# Changing a nanobody against a DUF2442 protein

A lone tryptophan, set in a loop and flanked in sequence by cysteine and proline, marks the site considered here on the target, a bacterial DUF2442 domain-containing protein. Every structure and outcome below was predicted, and none was measured.

Target sequence: MPRVVKVEPRADYCLYAKFSDGVEGEVDLSQRLFGPVFEPLREVSLFNQASIDEYGVICWPNGADLAPDALHAQLLAAVSVQR

Starting nanobody: DVQLVESGGGLVQAGGSLRLSCAASGFTFSSYGMYWGRQAPGKGREWVSGITRSGSSSAYASSVKGRFTISRDNAKNTLYLQMNNLKPEDTALYYCARIGSLLSPDGGQDYWGQGTQVTVSS

Co-folded model of the target and the binder:
């Protein structure tokens, strides 16, 4: 299982992520921030606290996280569409 | 089956303390972030405090910061909320919840328990 090795918050609720196998890119989370855990991430100061936990998973201090397999597959699909 | 069972609620005087517990079963507890929420009479649900899967980071609503402490024991599959300096406005049904991961196939759906009642008298 590839692990996330780098995460950078970007504007407009986007994240840059890089995995241990070299898969990388941006994901747009703006359409996903609903419910009691993810809606608070619309506060930019909390969104910008994205980090990588000891399991190689992108997470926020309130316990929110991203599914690493789904993120990896999404970024990998974006790479294969490029020339 | 995912099960979350809260306990430790009760009646307490203002200024007092309570410790809530949430016993988890039916899933790998250490693989999920967790949070406590509450619902006061006649009000909507309020997120209170959340904690990462390892317990390395936590966050609090401004109304409870400095008074409440979230923690977890992954060996015992238990989430905790230490509540100090309780106020009448803290009166609510408190529930724990397992956080669904963003982008997951189930849309990141949370699972939550039935809750434990906390009543703070003035």
């Amino acid at each position: 299982m590839p692990r996330v090795v780098k995460v950078e918050p970007r504007a407009d609720y986007c994240l840059y992520a890089k995995f241990s196998d070299g898969v990388e890119g941006e994901v747009d989370l703006s359409q996903r921030l609903f419910g009691p855990v993810f809606e608070p991430l619309r506060e930019v100061s909390l969104f910008n606290q994205a980090s990588i936990d000891e399991y190689g998973v992108i997470c926020w201090p309130n316990g929110a996280d991203l599914a690493p397999d789904a993120l990896h597959a999404q970024l990998l699909a974006a790479v294969s569409v490029q020339r | 089956d995912v099960q979350l069972v809260e306990s430790g609620g009760g009646l307490v005087q203002a200024g007092g303390s309570l410790r809530l517990s949430c016993a988890a079963s039916g899933f790998t507890f250490s693989s999920y972030g967790m949070y406590w929420g509450r619902q006061a009479p006649g009000k909507g649900r309020e997120w209170v405090s959340g904690i990462t899967r390892s317990g390395s980071s936590s966050a609090y609503a401004s109304s409870v910061k400095g008074r409440f402490t979230i923690s977890r024991d992954n060996a015992k599959n238990t989430l905790y909320l230490q509540m100090n300096n309780l106020k009448p406005e803290d009166t609510a049904l408190y529930y724990c919840a397992r956080i669904g991961s963003l982008l997951s196939p189930d849309g990141g759906q949370d699972y939550w328990g039935q809750g434990t009642q906390v009543t703070v008298s003035s």

Residues are numbered sequentially along each chain, not by an antibody scheme. All changes were to the nanobody, and each design was compared with its parent, the best design up to that point. The starting nanobody had no reliable pose on the target.

Design 1. Arg53Gly removed a charged side chain from CDR2, the second binding loop, where contacts were still unknown. With this change, the nanobody was predicted to bind more loosely. Its pose remained uncertain, so no contact explained the loss.

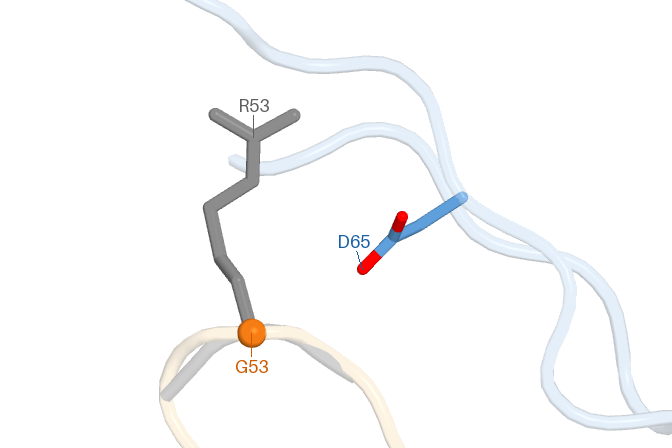
Arg53Gly near target Asp65, with the binders superposed, the old side chain gray, the new one orange and target residues blue. Only one of the repeated predictions is pictured each time, with dashes for its possible hydrogen bonds; only those that persist from model to model count as bonds in the text.

Design 2. Thr52Ser in CDR2 and Ile99Val in CDR3 each trimmed a methyl group from a residue with no established contacts. In the model, the pair looked like a worse binder than the parent. Again, there was no trustworthy pose to interpret.

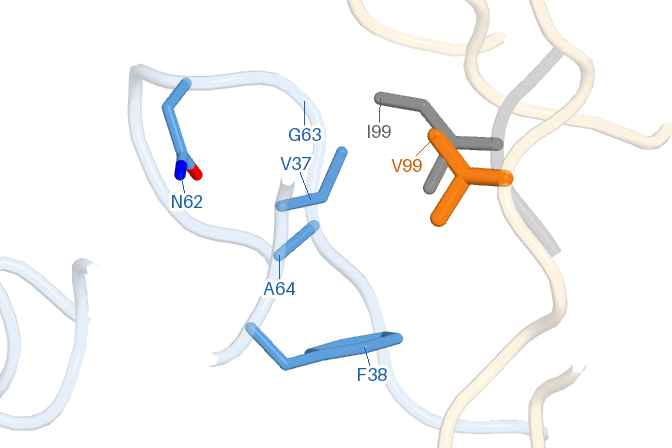
Ile99Val near target Val37, Phe38 and Ala64.

Design 3. Ser57Val replaced a small polar CDR2 residue whose partners were unknown. Modelled with the target, this design seemed a far stronger binder and became the parent. A clear pose emerged, with the new valine against target Cys59 and Pro61. Covering these nonpolar side chains probably helped anchor the loop.

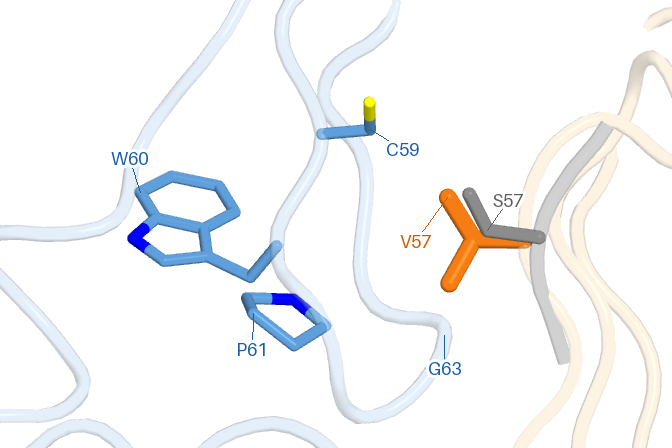
Ser57Val near target Cys59, Trp60 and Pro61, with the binders superposed.

Design 4. Ala59Phe enlarged a CDR2 residue that rested against target Asn62. Once the ring was introduced, predicted binding was far weaker. The pose became uncertain, perhaps because a space suited to a methyl group could not hold phenylalanine.

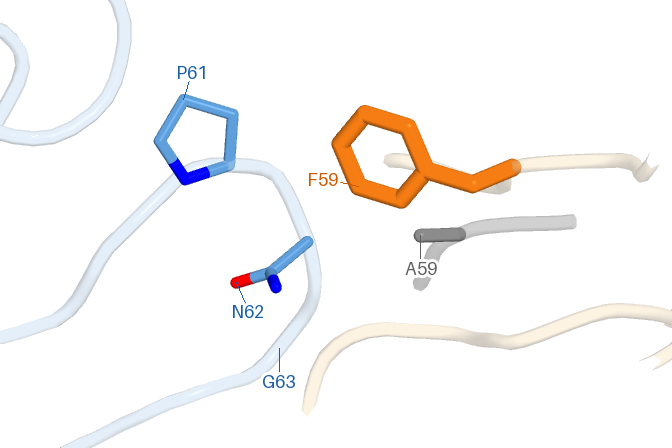
Ala59Phe near target Pro61, Asn62 and Gly63.

Design 5. Ser56Asn altered a CDR2 serine hydrogen-bonded to target Asp53, while Ser101Met lengthened a CDR3 serine that grazed target Ala67. The computed result looked far worse than the parent and had no dependable pose. A disturbed hydrogen bond or crowding by methionine could have been responsible.

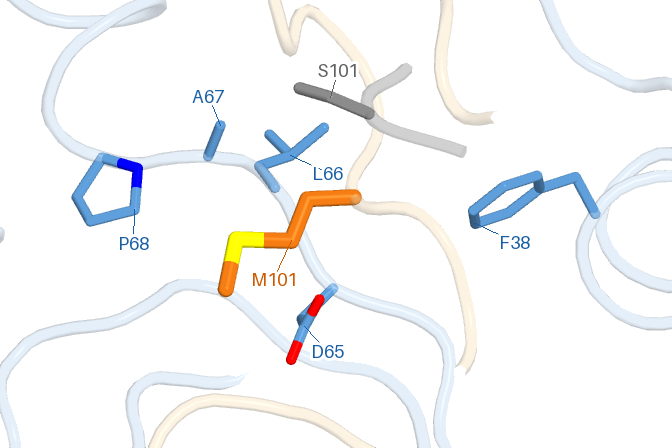
Ser101Met near target Phe38, Leu66 and Ala67.

Design 6. Arg53Ser shortened the arginine that lay against target Asp65 and Ala67, forming a salt bridge and a backbone hydrogen bond with the aspartate. The modelled nanobody seemed to bind far more weakly and could not be placed reliably. Loss of the charge pairing was a likely cause.

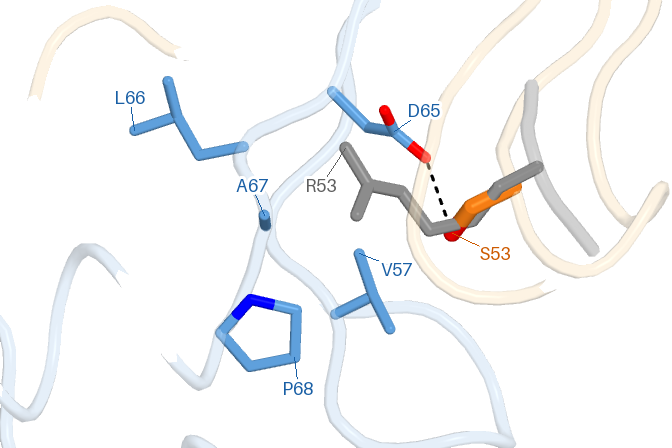
Arg53Ser near target Asp65, Leu66 and Ala67.

Design 7. Ser54Tyr replaced a CDR2 serine that hydrogen-bonded to target Asp53 and touched target Tyr55. With tyrosine in place, the nanobody was predicted to bind far more tightly, and the change was kept. The ring met target Met1, Tyr55 and Val57, apparently burying enough nonpolar surface to outweigh the lost hydrogen bond.

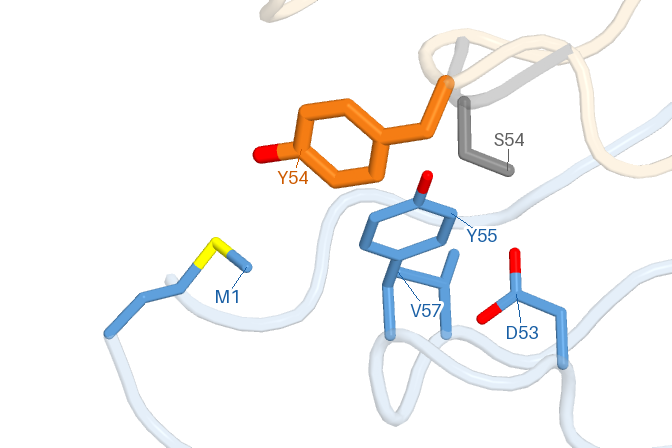
Ser54Tyr near target Met1, Asp53, Tyr55 and Val57.

Design 8. Arg53Lys changed the partner of target Asp65, and Ala59Ser added a hydroxyl beside target Asn62. This design looked far worse than the parent in the prediction, with no settled pose. Lysine keeps the positive charge but lacks arginine's broad hydrogen-bonding head, which may have mattered, although the serine could equally have been responsible.

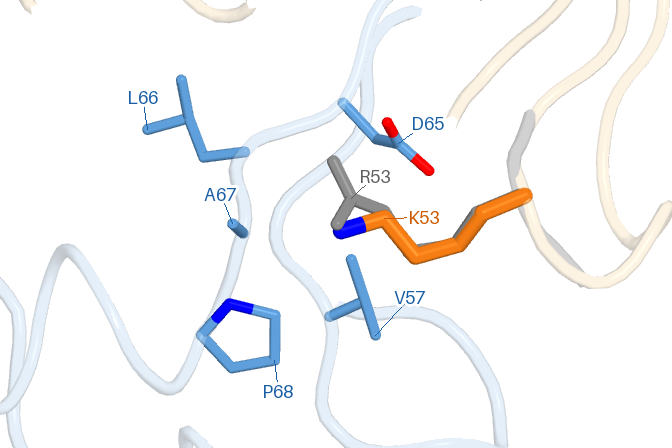
Arg53Lys laid onto the parent's pose, near target Asp65 and Ala67.

Design 9. Leu102Met and Leu103Phe changed neighbouring CDR3 residues. The first leucine contacted target Leu29, Arg32, Phe38 and Leu66, and the second met Ala70 and Leu71 on a target helix. Modelled in the complex, the pair seemed to strengthen binding, and both were carried forward. Methionine preserved the old contacts, including a backbone hydrogen bond with target Arg32, while phenylalanine additionally reached target Val27, Leu29, Leu66 and Gln74. Better filling of this largely hydrophobic patch was plausible, though neither change was tested alone.

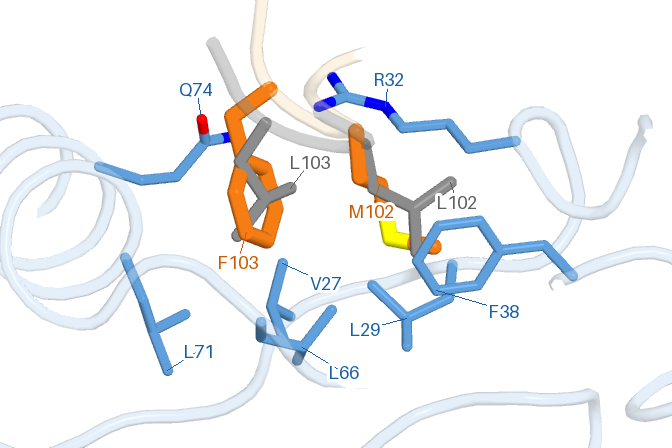
Leu102Met and Leu103Phe near target Val27, Leu29, Phe38, Leu66 and Leu71.

Design 10. Arg53Tyr put a neutral ring in place of the arginine paired with target Asp65. After this change, the nanobody was expected to bind far more loosely. Tyrosine kept the backbone hydrogen bond, added one to the backbone of target Ala67 and reached target Val57, Leu66 and Pro68. The nanobody's own Val57 also met target Gly63. These gains apparently could not replace the salt bridge.

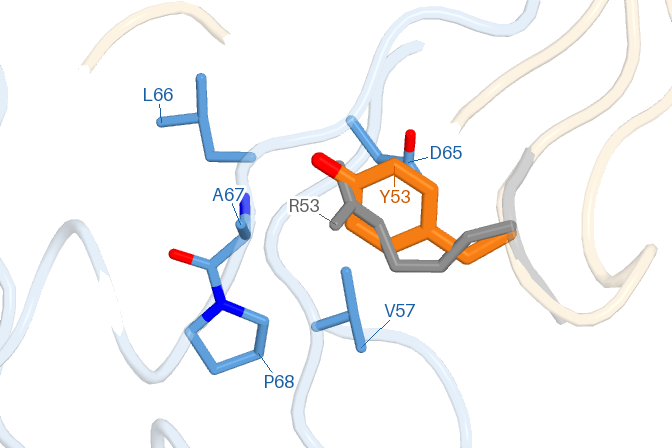
Arg53Tyr near target Val57, Asp65, Ala67 and Pro68.

Design 11. Tyr54Ser removed the ring touching target Met1, Tyr55 and Val57, while Met102Ile put a branched side chain where methionine met target Leu29, Arg32, Phe38 and Leu66. The model looked like a worse binder than the parent. Serine regained its bond to target Asp53 but lost Met1 and Val57, and isoleucine missed target Leu29. Either loss of nonpolar contact could have contributed.

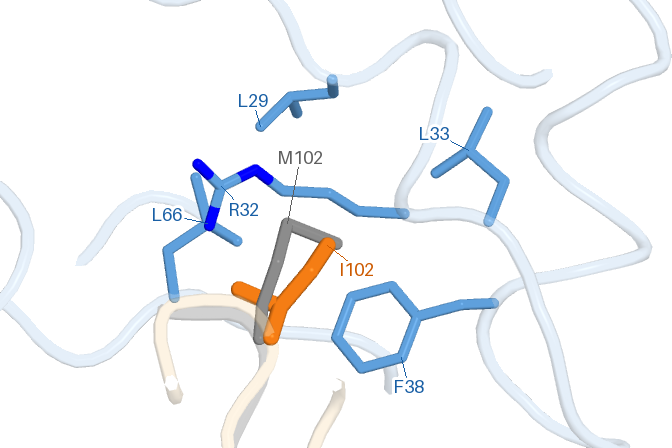
Met102Ile near target Leu29, Arg32, Phe38 and Leu66.

Design 12. Arg53Tyr and Tyr54Leu replaced both the partner of target Asp65 and the ring beside target Tyr55. When modelled, this combination seemed a far weaker binder and lacked a credible pose. Arg53Tyr had already been costly alone, so leucine's effect could not be judged.

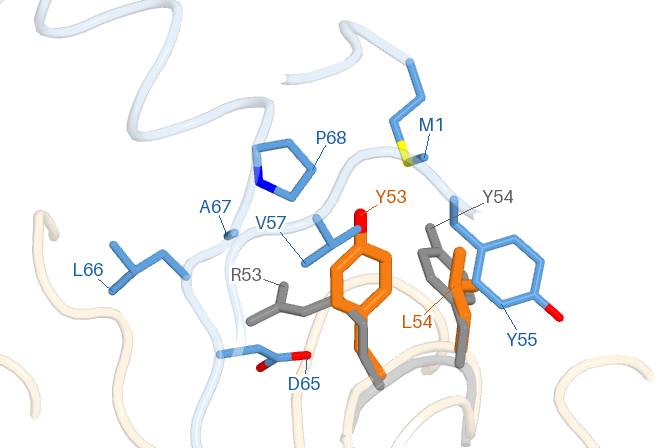
Arg53Tyr and Tyr54Leu near target Met1, Tyr55, Val57 and Asp65.

Design 13. Asp110Met replaced a CDR3 acid that only brushed target Pro36. With methionine installed, predicted binding weakened. The new side chain settled against the proline, and nanobody Phe103 gained target Arg32. However, nanobody Tyr35 and Trp47 lost their respective contacts with target Val37 and Pro36, suggesting an unfavorable trade.

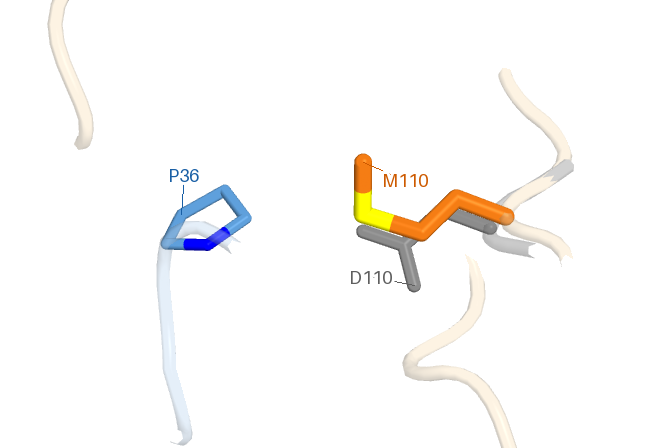
Asp110Met near target Pro36.

Design 14. Gly33Met added a side chain in CDR1, where glycine scarcely reached target Asp65. The prediction looked far worse than the parent. Methionine contacted target Phe38, Ala64 and Asp65, but nanobody Tyr35 lost target Val37 and nanobody Ile99 lost target Phe38. The added bulk probably wedged existing partners apart.

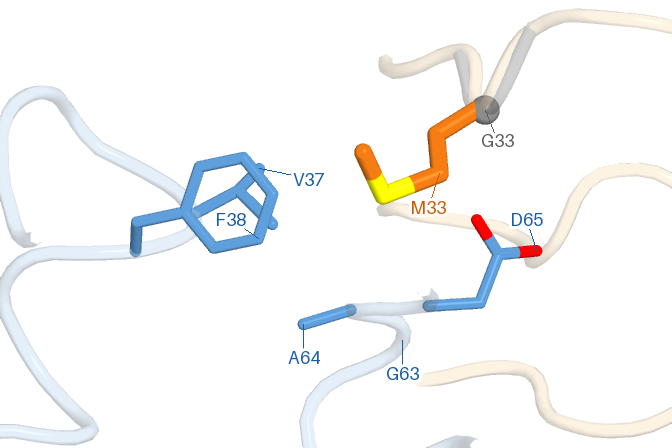
Gly33Met near target Val37, Phe38, Ala64 and Asp65.

Design 15. Val57Ile extended the nanobody valine lying against target Cys59 and Pro61. Modelled with the target, it seemed about the same as a binder, so valine stayed. Isoleucine touched the same residues, suggesting that the extra carbon fitted but had little more to cover.

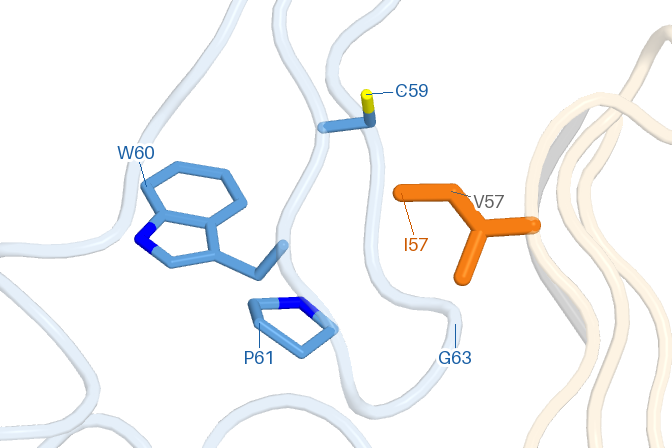
Val57Ile near target Cys59, Trp60 and Pro61.

Design 16. Thr52Leu replaced the CDR2 threonine nestled against target Gly63 and Asp65. Once leucine was present, the nanobody was predicted to bind far more loosely. No reliable pose remained, possibly because the larger side chain crowded the target loop.

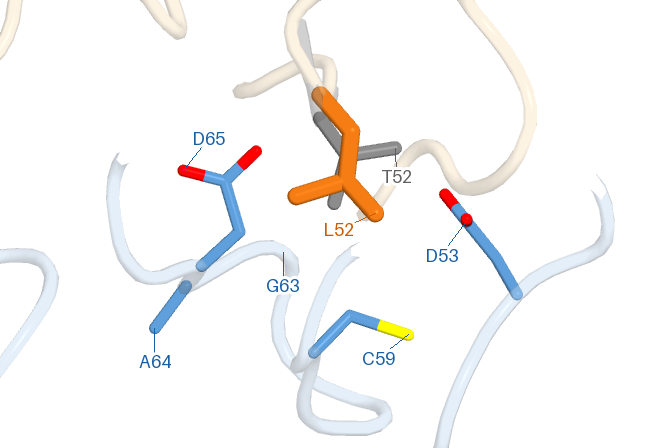
Thr52Leu near target Gly63, Ala64 and Asp65.

Design 17. Tyr54Ser and Phe103Leu restored two starting residues, removing the rings beside target Tyr55 and Leu71, respectively. In the model, this looked like a far worse binder than the parent. Serine recovered its bond to target Asp53 but lost Met1 and Val57, and leucine reached only target Ala70 and Leu71. Reduced burial across the two patches was the likely reason.

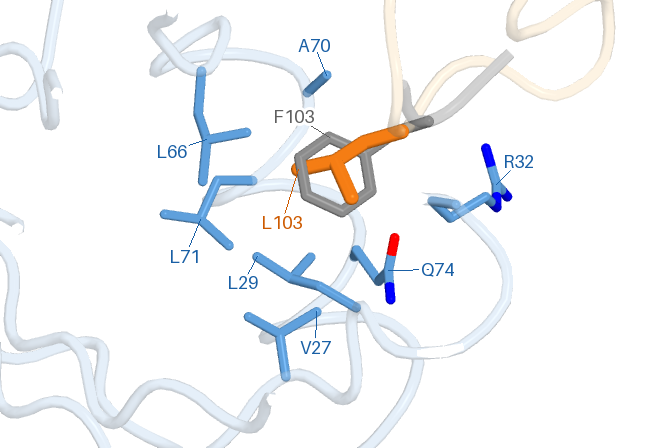
Phe103Leu near target Val27, Leu29, Leu66 and Leu71.

Design 18. Thr52Ser trimmed the residue against target Gly63 and Asp65, while Phe103Leu removed the ring spanning target Val27, Leu29, Leu66 and the helix. The modelled design seemed to bind far more weakly. Serine lost target Gly63, although nanobody Val57 picked it up, and leucine again met only target Ala70 and Leu71. Both changes may have loosened the fit, but their shares could not be separated.

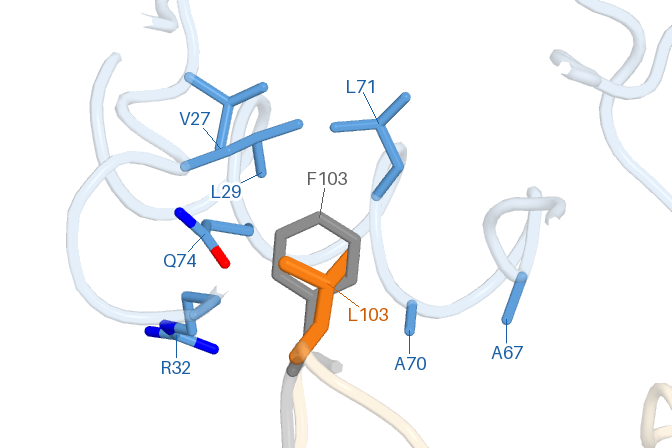
Phe103Leu near target Val27, Ala70, Leu71 and Gln74.

The best overall was design 9, carrying Ser54Tyr, Ser57Val, Leu102Met and Leu103Phe. It had a confidently modelled interface and was predicted to bind far better than the starting nanobody.

Final sequence: DVQLVESGGGLVQAGGSLRLSCAASGFTFSSYGMYWGRQAPGKGREWVSGITRYGSVSAYASSVKGRFTISRDNAKNTLYLQMNNLKPEDTALYYCARIGSMFSPDGGQDYWGQGTQVTVSS

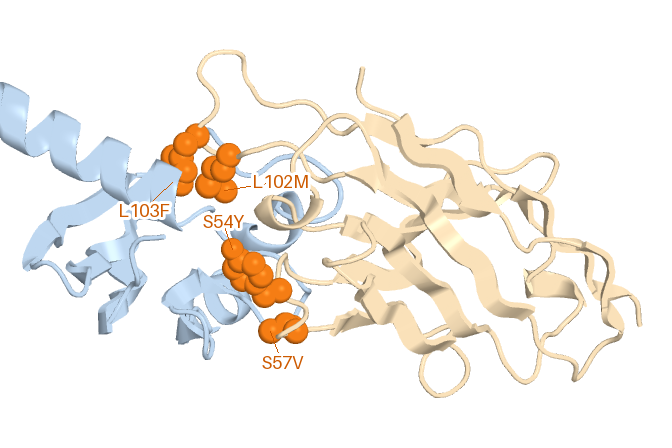
The final complex, with the target pale blue, the nanobody pale orange and the changed side chains as orange spheres.

For this target, the predictions favored a charge pair supported by close nonpolar contacts. In the nanobody's CDR2, that meant Arg53 facing target Asp65, tyrosine at 54 against target Met1, Tyr55 and Val57, and valine or isoleucine at 57 over target Cys59 and Pro61. In CDR3, they favored Met102 and Phe103 together, filling the patch around target Leu29, Phe38, Leu66 and Leu71.

Around these anchors, the predictions favored keeping the nanobody's Gly33, Thr52 and Ala59 small and leaving Asp110 alone. Its Ser56 supplied a hydrogen bond to target Asp53, though that bond's value was never isolated. The changes to avoid were giving up the arginine, shrinking both aromatic anchors, and adding bulk that cost nanobody Tyr35, Trp47 or Ile99 their contacts with the target stretch from Pro36 to Phe38.